# A minibinder for a DUF4391 domain-containing protein from Selenomonadaceae

This site on a DUF4391 domain-containing protein from Selenomonadaceae mixes aromatic and aliphatic side chains with charges of both signs, spread over helices, strands and loops. A binder has to cover the nonpolar surface while leaving the charged and polar groups either paired or in contact with water.

Target sequence: MTIYEKLNLSDHARMDRVVAKKQFYESGGLSSADKKIFDHAEKMYWRYALKTENAFIQPFADEERDYPEIEVMEVVLREEKQLKRLAEIIFRSIPYPMLLFFVLGDKIQLWLGKLRKNQADSSRMTLTAMEQTEWLAEDDGFWEGLSLKRMPSTNFCALYEAWFDAVSRRHLTEVGISAQGISGEAARETMNQLQKIEQEITSLRGQMKKESQFNRKLEINTKLQKLKREKANIMEQGSGET

Starting 72-residue minibinder: MRELLRRVRDYLRDNPGDIVEMVKVARSAEAAVEANPGNPELRDYLNRLIDALYTGDEAAAERFLREVRRRA

Backbone model:
Amino acid sequence: MTIYEKLNLSDHARMDRVVAKKQFYESGGLSSADKKIFDHAEKMYWRYALKTENAFIQPFADEERDYPEIEVMEVVLREEKQLKRLAEIIFRSIPYPMLLFFVLGDKIQLWLGKLRKNQADSSRMTLTAMEQTEWLAEDDGFWEGLSLKRMPSTNFCALYEAWFDAVSRRHLTEVGISAQGISGEAARETMNQLQKIEQEITSLRGQMKKESQFNRKLEINTKLQKLKREKANIMEQGSGET
Amino acid sequence: MRELLRRVRDYLRDNPGDIVEMVKVARSAEAAVEANPGNPELRDYLNRLIDALYTGDEAAAERFLREVRRRA
Repeated sequence: MTIYEKLNLSDHARMDRVVAKKQFYESGGLSSADKKIFDHAEKMYWRYALKTENAFIQPFADEERDYPEIEVMEVVLREEKQLKRLAEIIFRSIPYPMLLFFVLGDKIQLWLGKLRKNQADSSRMTLTAMEQTEWLAEDDGFWEGLSLKRMPSTNFCALYEAWFDAVSRRHLTEVGISAQGISGEAARETMNQLQKIEQEITSLRGQMKKESQFNRKLEINTKLQKLKREKANIMEQGSGET
Repeated sequence: MRELLRRVRDYLRDNPGDIVEMVKVARSAEAAVEANPGNPELRDYLNRLIDALYTGDEAAAERFLREVRRRA
């Protein structure tokens, strides 16, 4: 059972078109370095286009957002390099909401990107946020959790945001925090707080290693212990923000 | 059909390698496939045209565009 079958994507939405890497070069205005990033991609596929007529899900549009349909693309990779930049280029080049799957050997990584209408030109879209999973096996239970049978189907915006939020919530469970009852936004805020704390801890540990004065080492250690307590409180509270 | 043929020709002339424009014309060609259920040869050349558009094979796209025109 493929991941696309686990998502319950209809055969009526299937495209399975091979997309040439060069199709991204002109529309993205890519530098030579950016074009070389595509050397890490072996093959690119446009797997599905979810439209109202094949998915029976309404389009959505307001002043800032446009969700007329959802694309599903797959990139078979040669190697795991510069994936964030590759994803950014793809999301900026295709102005539709998209599930972007990277495949490396027997492992799969899902990327999502939120687009917003450009204020200067509402016919253009701006990439405002991304999420990605870790590398997951094809049989990981996460994939069935993304099934259209389980997701909101009010409109394409609700669906896409539910997928985006599911990835954010997965990050919590990966670090041992319960995602039960937690919104996607709260999950992202918690992960951002943890990341900032870890970065500061790493920085202070480096400073303490280089510090020769005992009283300065004590000051740094006090800050470290405060940060460690704050991290522990977040890990115990999990999602108390909702 | 005449509108599709013009749009593909204009894309190949003016915007080759622009993925946004390519998707627009490819989607129009897909609609033409669905609009012609009783013409399997036309559908076959339309699908070959669509594949050539997605793969960026402009010479093949021009060849298949001519075959579609001949059968329209």

All structures here are computed, and each change in binding is a structure prediction model's assessment of that variant's interface, not a measurement.

From the starting binder's helix 2, I19 lies against target Q23, F24, S93 and I94, while V20 meets target P95 and V23 meets target W46. Helix 3 runs along the target segment from M15 to Q23. Each mutant carries one substitution in the template, meaning the best design up to that point.

## The contact faces of helices 2 and 3

E30M replaces a helix 2 glutamate that only grazes target M15, R17 and K51. The mutant is a poorer predicted binder, and the template keeps E30. No reliable pose emerges for the complex, so the cause is uncertain, but an acid may be useful near two basic target residues even without close contact.

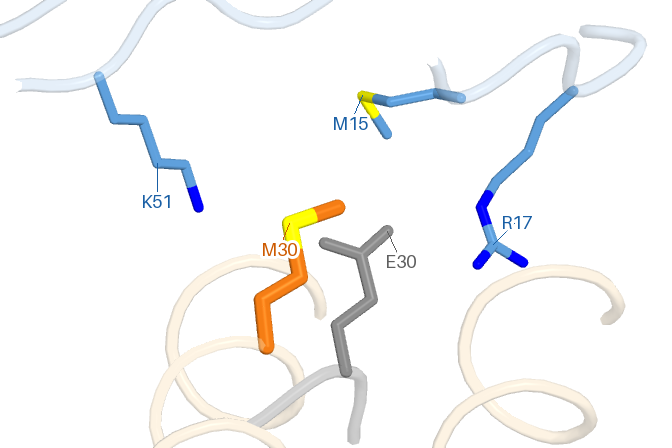
Binder substitution E30M, with the old side chain in gray, the new one in orange and target M15, R17 and K51 in blue. In every panel, a dashed line is a polar contact in that particular model; the discussion ignores those that don't recur across predictions.

In helix 3, Y54F removes the hydroxyl from a tyrosine that rests against target M15, R17 and W46 and forms a backbone-to-backbone hydrogen bond with target A20. The substitution is predicted to be neutral and is not carried forward. Phenylalanine keeps all these contacts and also touches target V19, which suggests that the ring and backbone do the work here.

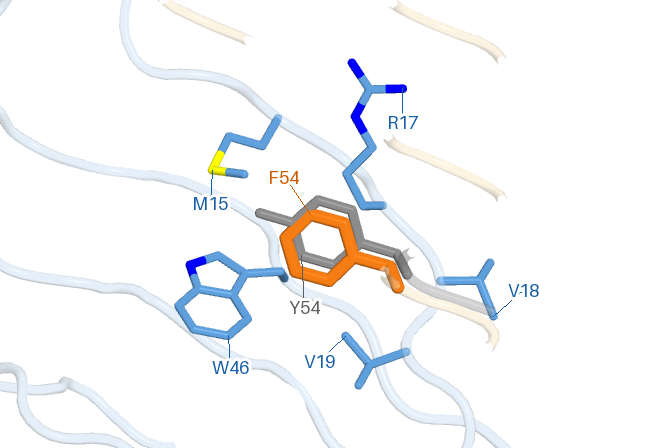
Y54F among target M15, R17, V18, V19 and W46.

R27H shortens a helix 2 residue that forms salt bridges with target E69 and E71 while lying against the similarly charged target K51. Computed binding stays about the same, and R27 remains. Histidine still touches target K51 and hydrogen-bonds to target E69. Elsewhere, binder E30 gains contact with target M15 and a salt bridge with target R17, and binder Y54 reaches target V19. These additions, with less charge repulsion, may offset the lost salt bridges.

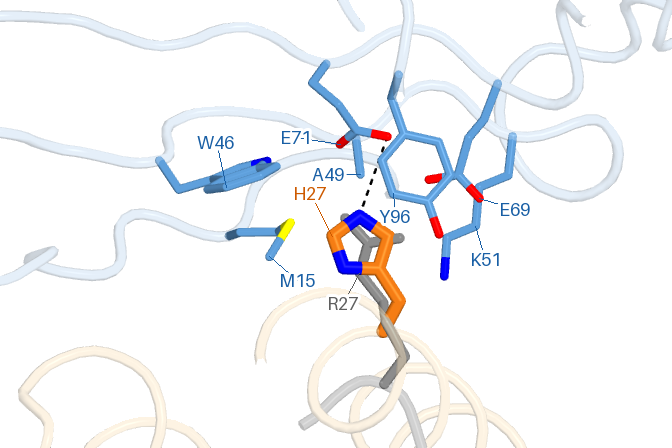
R27H with nearby target residues, including W46, K51, E69 and E71.

M22K puts a positive charge in place of a helix 2 methionine that has only marginal contact with target Q23. The result is a large predicted loss, so methionine stays. The mutant cannot be placed on the target with confidence, and so light a contact does not explain the effect. Methionine may support the binder's own packing in a way that lysine cannot.

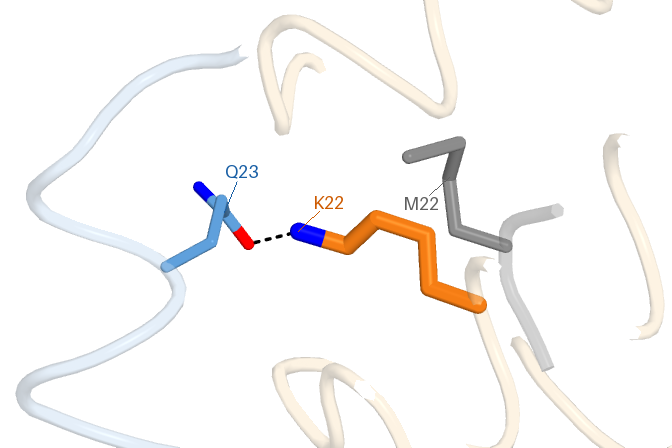
Binder substitution M22K beside target Q23.

E30F brings an aromatic ring to the position where glutamate skirts target M15, R17 and K51. Computed binding goes down sharply, and the template is unchanged. There is no dependable pose to inspect. Both nonpolar replacements fare worse than glutamate, consistent with a role for its charge, and the rigid ring may be harder to accommodate than methionine.

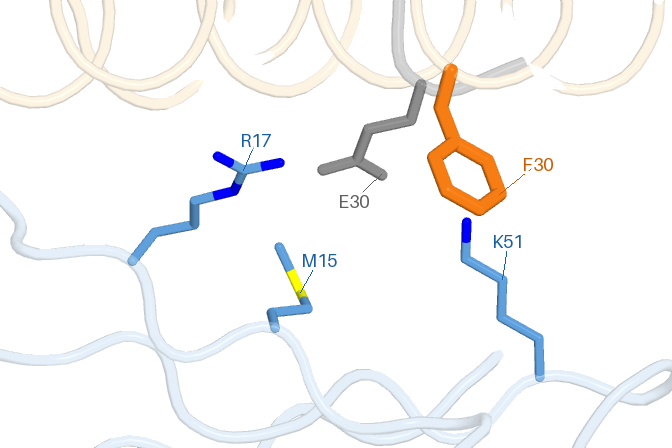
E30F laid onto the template's pose, with target M15, R17 and K51.

## Helix 3 and the loop that follows it

At the end of helix 3, T55E exchanges a threonine in contact with target V18 for a longer, acidic residue. This is a predicted gain, and the mutant becomes the template. Glutamate touches the same valine and has no new partner, so the contacts do not explain the gain. It may suit the helix better than β-branched threonine, or complement the positive charges on this stretch of the target.

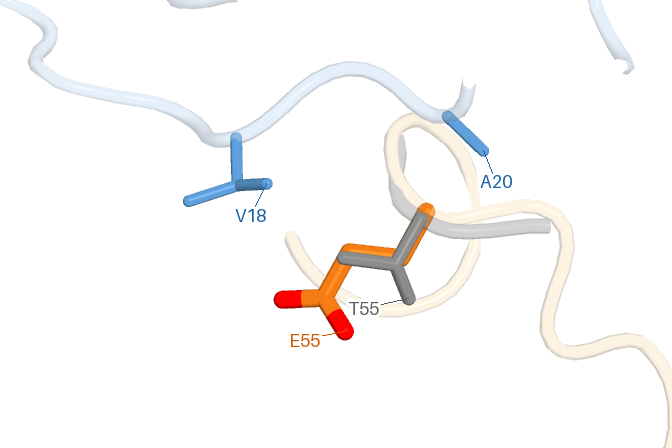
T55E next to target V18 and A20.

G56A adds a methyl group to the adjoining loop residue, whose backbone hydrogen-bonds to target K22. Computed binding goes up, and A56 joins E55 in the template. In place of that hydrogen bond, alanine nestles against target K22 and Q23. The added packing is a plausible cause, and alanine may also make the loop less flexible.

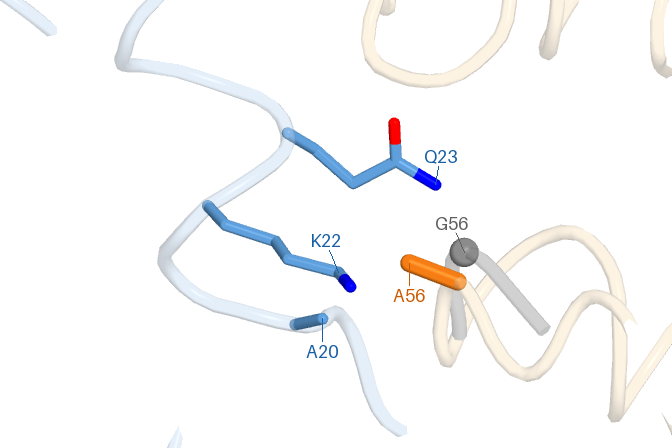
G56A with target A20, K22 and Q23.

Within helix 3, D51W swaps the aspartate that forms a salt bridge with target R17 for tryptophan. The substitution is predicted to be strongly deleterious and is dropped. Tryptophan finds no stable contact with the target, and the hydrogen bond from binder N47 to target R17 also disappears. The aspartate probably holds the arginine where other binder residues can engage it.

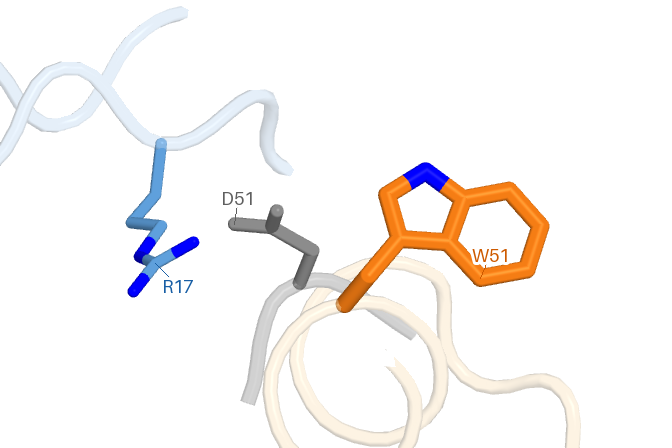
D51W and target R17.

I50Y places a larger, aromatic side chain where the binder's isoleucine leans on target R17. The mutant is a far poorer predicted binder, and I50 is retained. Its position on the target is uncertain, but tyrosine may be too long for the space beside the arginine.

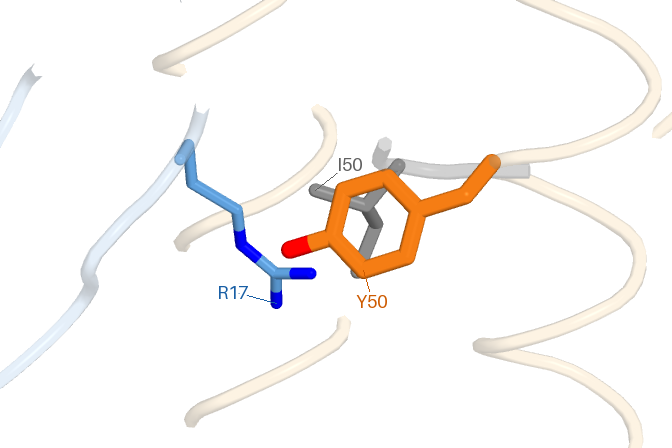
I50Y superimposed on the template's pose, beside target R17.

I50D turns that same isoleucine, in contact with target R17, into a short acidic residue. A large predicted loss follows, leaving the template as it is. Although aspartate could in principle pair with arginine, no trustworthy complex is modelled. Together with the tyrosine result, this suggests that the position needs a nonpolar side chain of about isoleucine's size.

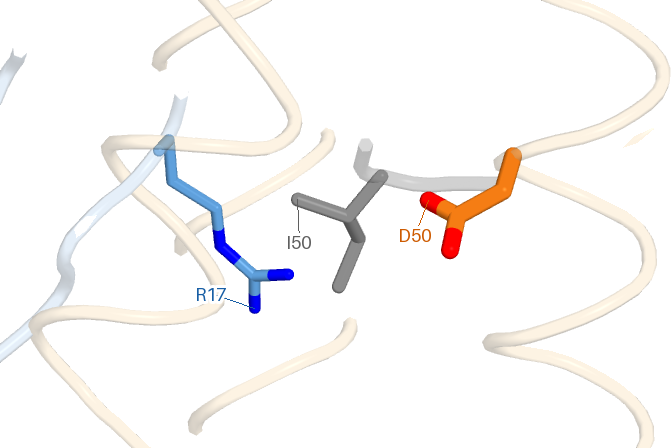
I50D laid onto the template's pose, with target R17.

N47Q lengthens by one methylene the helix 3 amide that hydrogen-bonds to target R17. There is little predicted change, so N47 stays. Glutamine preserves the bond, which probably explains the tolerance. Binder Y11 and the backbone of binder I19 gain hydrogen bonds to target Q23, and binder E30 gains a salt bridge with target K51, while binder Y54 loses a backbone hydrogen bond to target Q23.

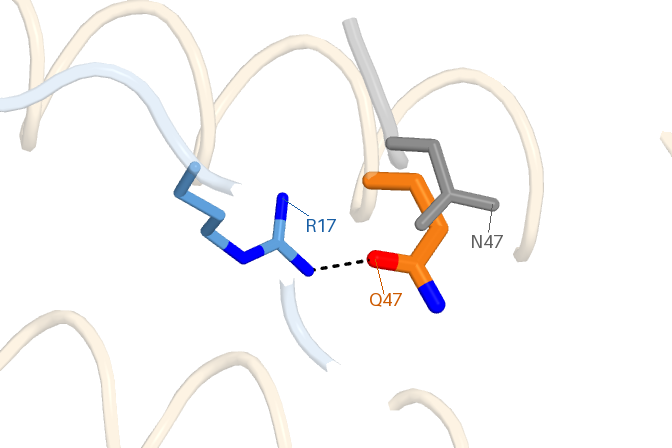
N47Q beside target R17.

## Binder positions around the target's K22 to S27 stretch

In the binder loop before helix 2, G17Y installs an aromatic side chain on a glycine that only brushes target Q23, E26 and S27. The substitution is predicted to be beneficial, and the template now carries Y17, E55 and A56. Tyrosine lies against target K22 and E26. It may help by extending the contact surface, or simply by replacing a flexible glycine.

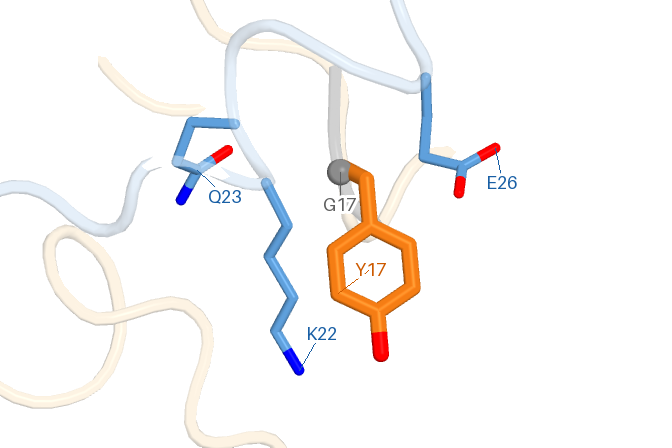
Binder substitution G17Y with target K22, Q23 and E26.

Y17K trades that ring, which rests on target K22 and E26, for a flexible, positively charged chain. Computed binding holds roughly level, and tyrosine stays in the template. The lysine residue makes a backbone hydrogen bond with target E26, but no salt bridge. Binder P16 now touches target E26 and binder I19 touches target S27, perhaps making up for the ring's packing.

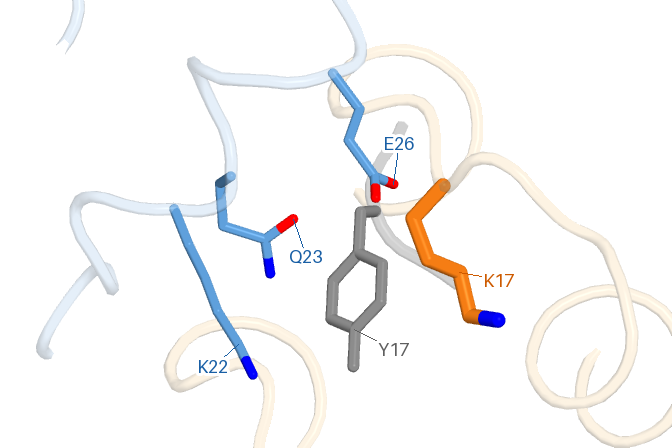
Binder substitution Y17K near target K22, Q23 and E26.

With Y17V, a small branched residue replaces the tyrosine spanning target K22 and E26. The predicted effect is neutral, and valine is not adopted. It keeps contact with target K22 alone, suggesting that packing against target E26 is dispensable.

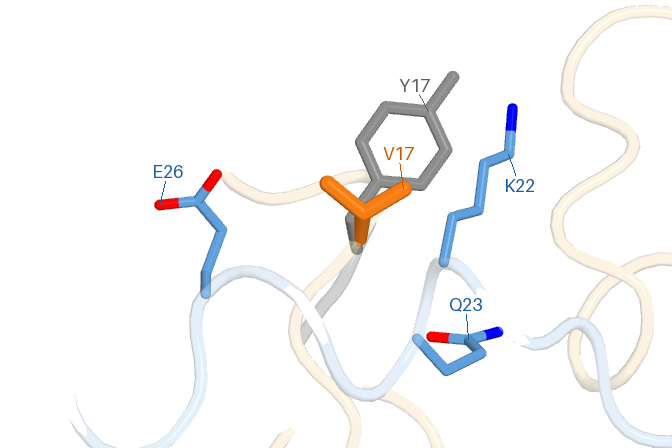
Binder substitution Y17V alongside target K22, Q23 and E26.

L53F enlarges a helix 3 leucine whose link to the target is a backbone hydrogen bond with Q23. Computed binding goes down steeply, so leucine is kept. The mutant has no well-defined placement, and the old contact offers no explanation, since phenylalanine has the same backbone. The ring may disturb the packing between the binder's own helices.

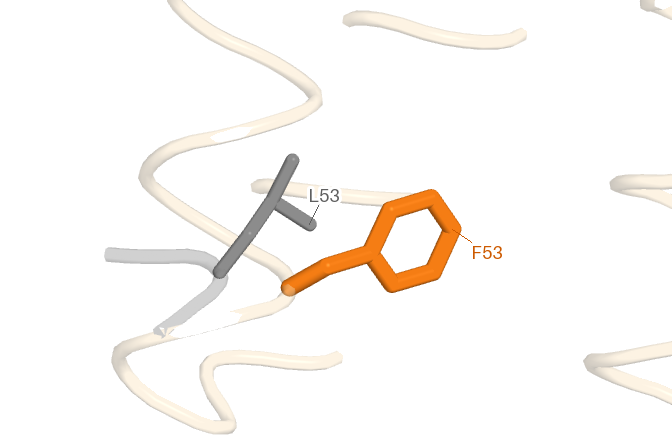
Binder substitution L53F, with no target residue close enough to be drawn.

Y17F takes the hydroxyl off the loop tyrosine that sits against target K22 and E26. The mutant is about as good a predicted binder as the template, which keeps Y17. Phenylalanine touches only target K22. Because tyrosine, lysine, valine and phenylalanine perform alike, their advantage over glycine probably comes from having a side chain to restrain the loop, more than from any particular chemistry.

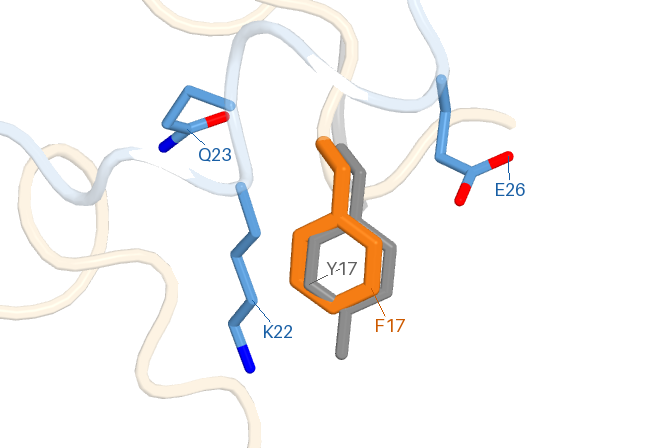
Binder substitution Y17F with target K22, Q23 and E26.

## The whole interface

The best design combines T55E, G56A and G17Y. It is a far better predicted binder than the starting design, and its interface is modelled with confidence.

Its sequence: MRELLRRVRDYLRDNPYDIVEMVKVARSAEAAVEANPGNPELRDYLNRLIDALYEADEAAAERFLREVRRRA

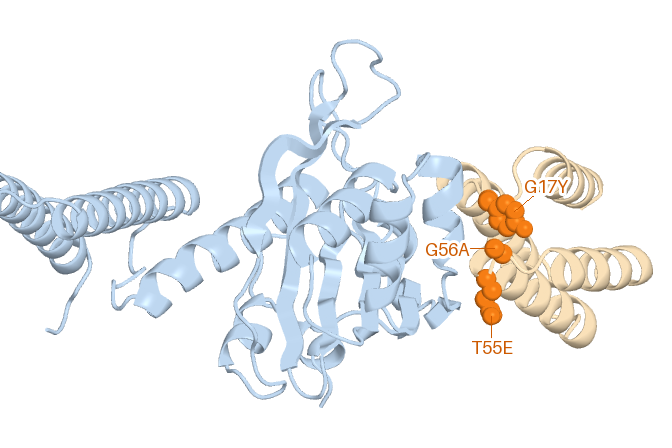
The whole complex, with the target in pale blue, the binder in pale orange and the side chains from G17Y, T55E and G56A as orange spheres.

The predictions favor a binder that surrounds target R17 with an acid at position 51, a medium-sized aliphatic residue at 50, a hydrogen-bonding amide at 47 and an aromatic ring at 54. Asparagine and glutamine serve equally at 47, as do tyrosine and phenylalanine at 54, where the backbone also bonds to target A20. On helix 2, binder I19 and V23 cover nonpolar target surface, although no mutant tests them. Binder position 27 accepts arginine or histidine opposite target E69.

Around this center, the predictions prefer glutamate to threonine at binder position 55, alanine to glycine at 56, and any of several side chains to glycine at 17. They disfavor nonpolar replacements for binder E30 and D51, tyrosine or aspartate at 50, lysine at 22 and phenylalanine at 53. Binder M22 and L53 are best left in place, since substituting them can bring a large predicted loss even though their side chains make little contact with the target.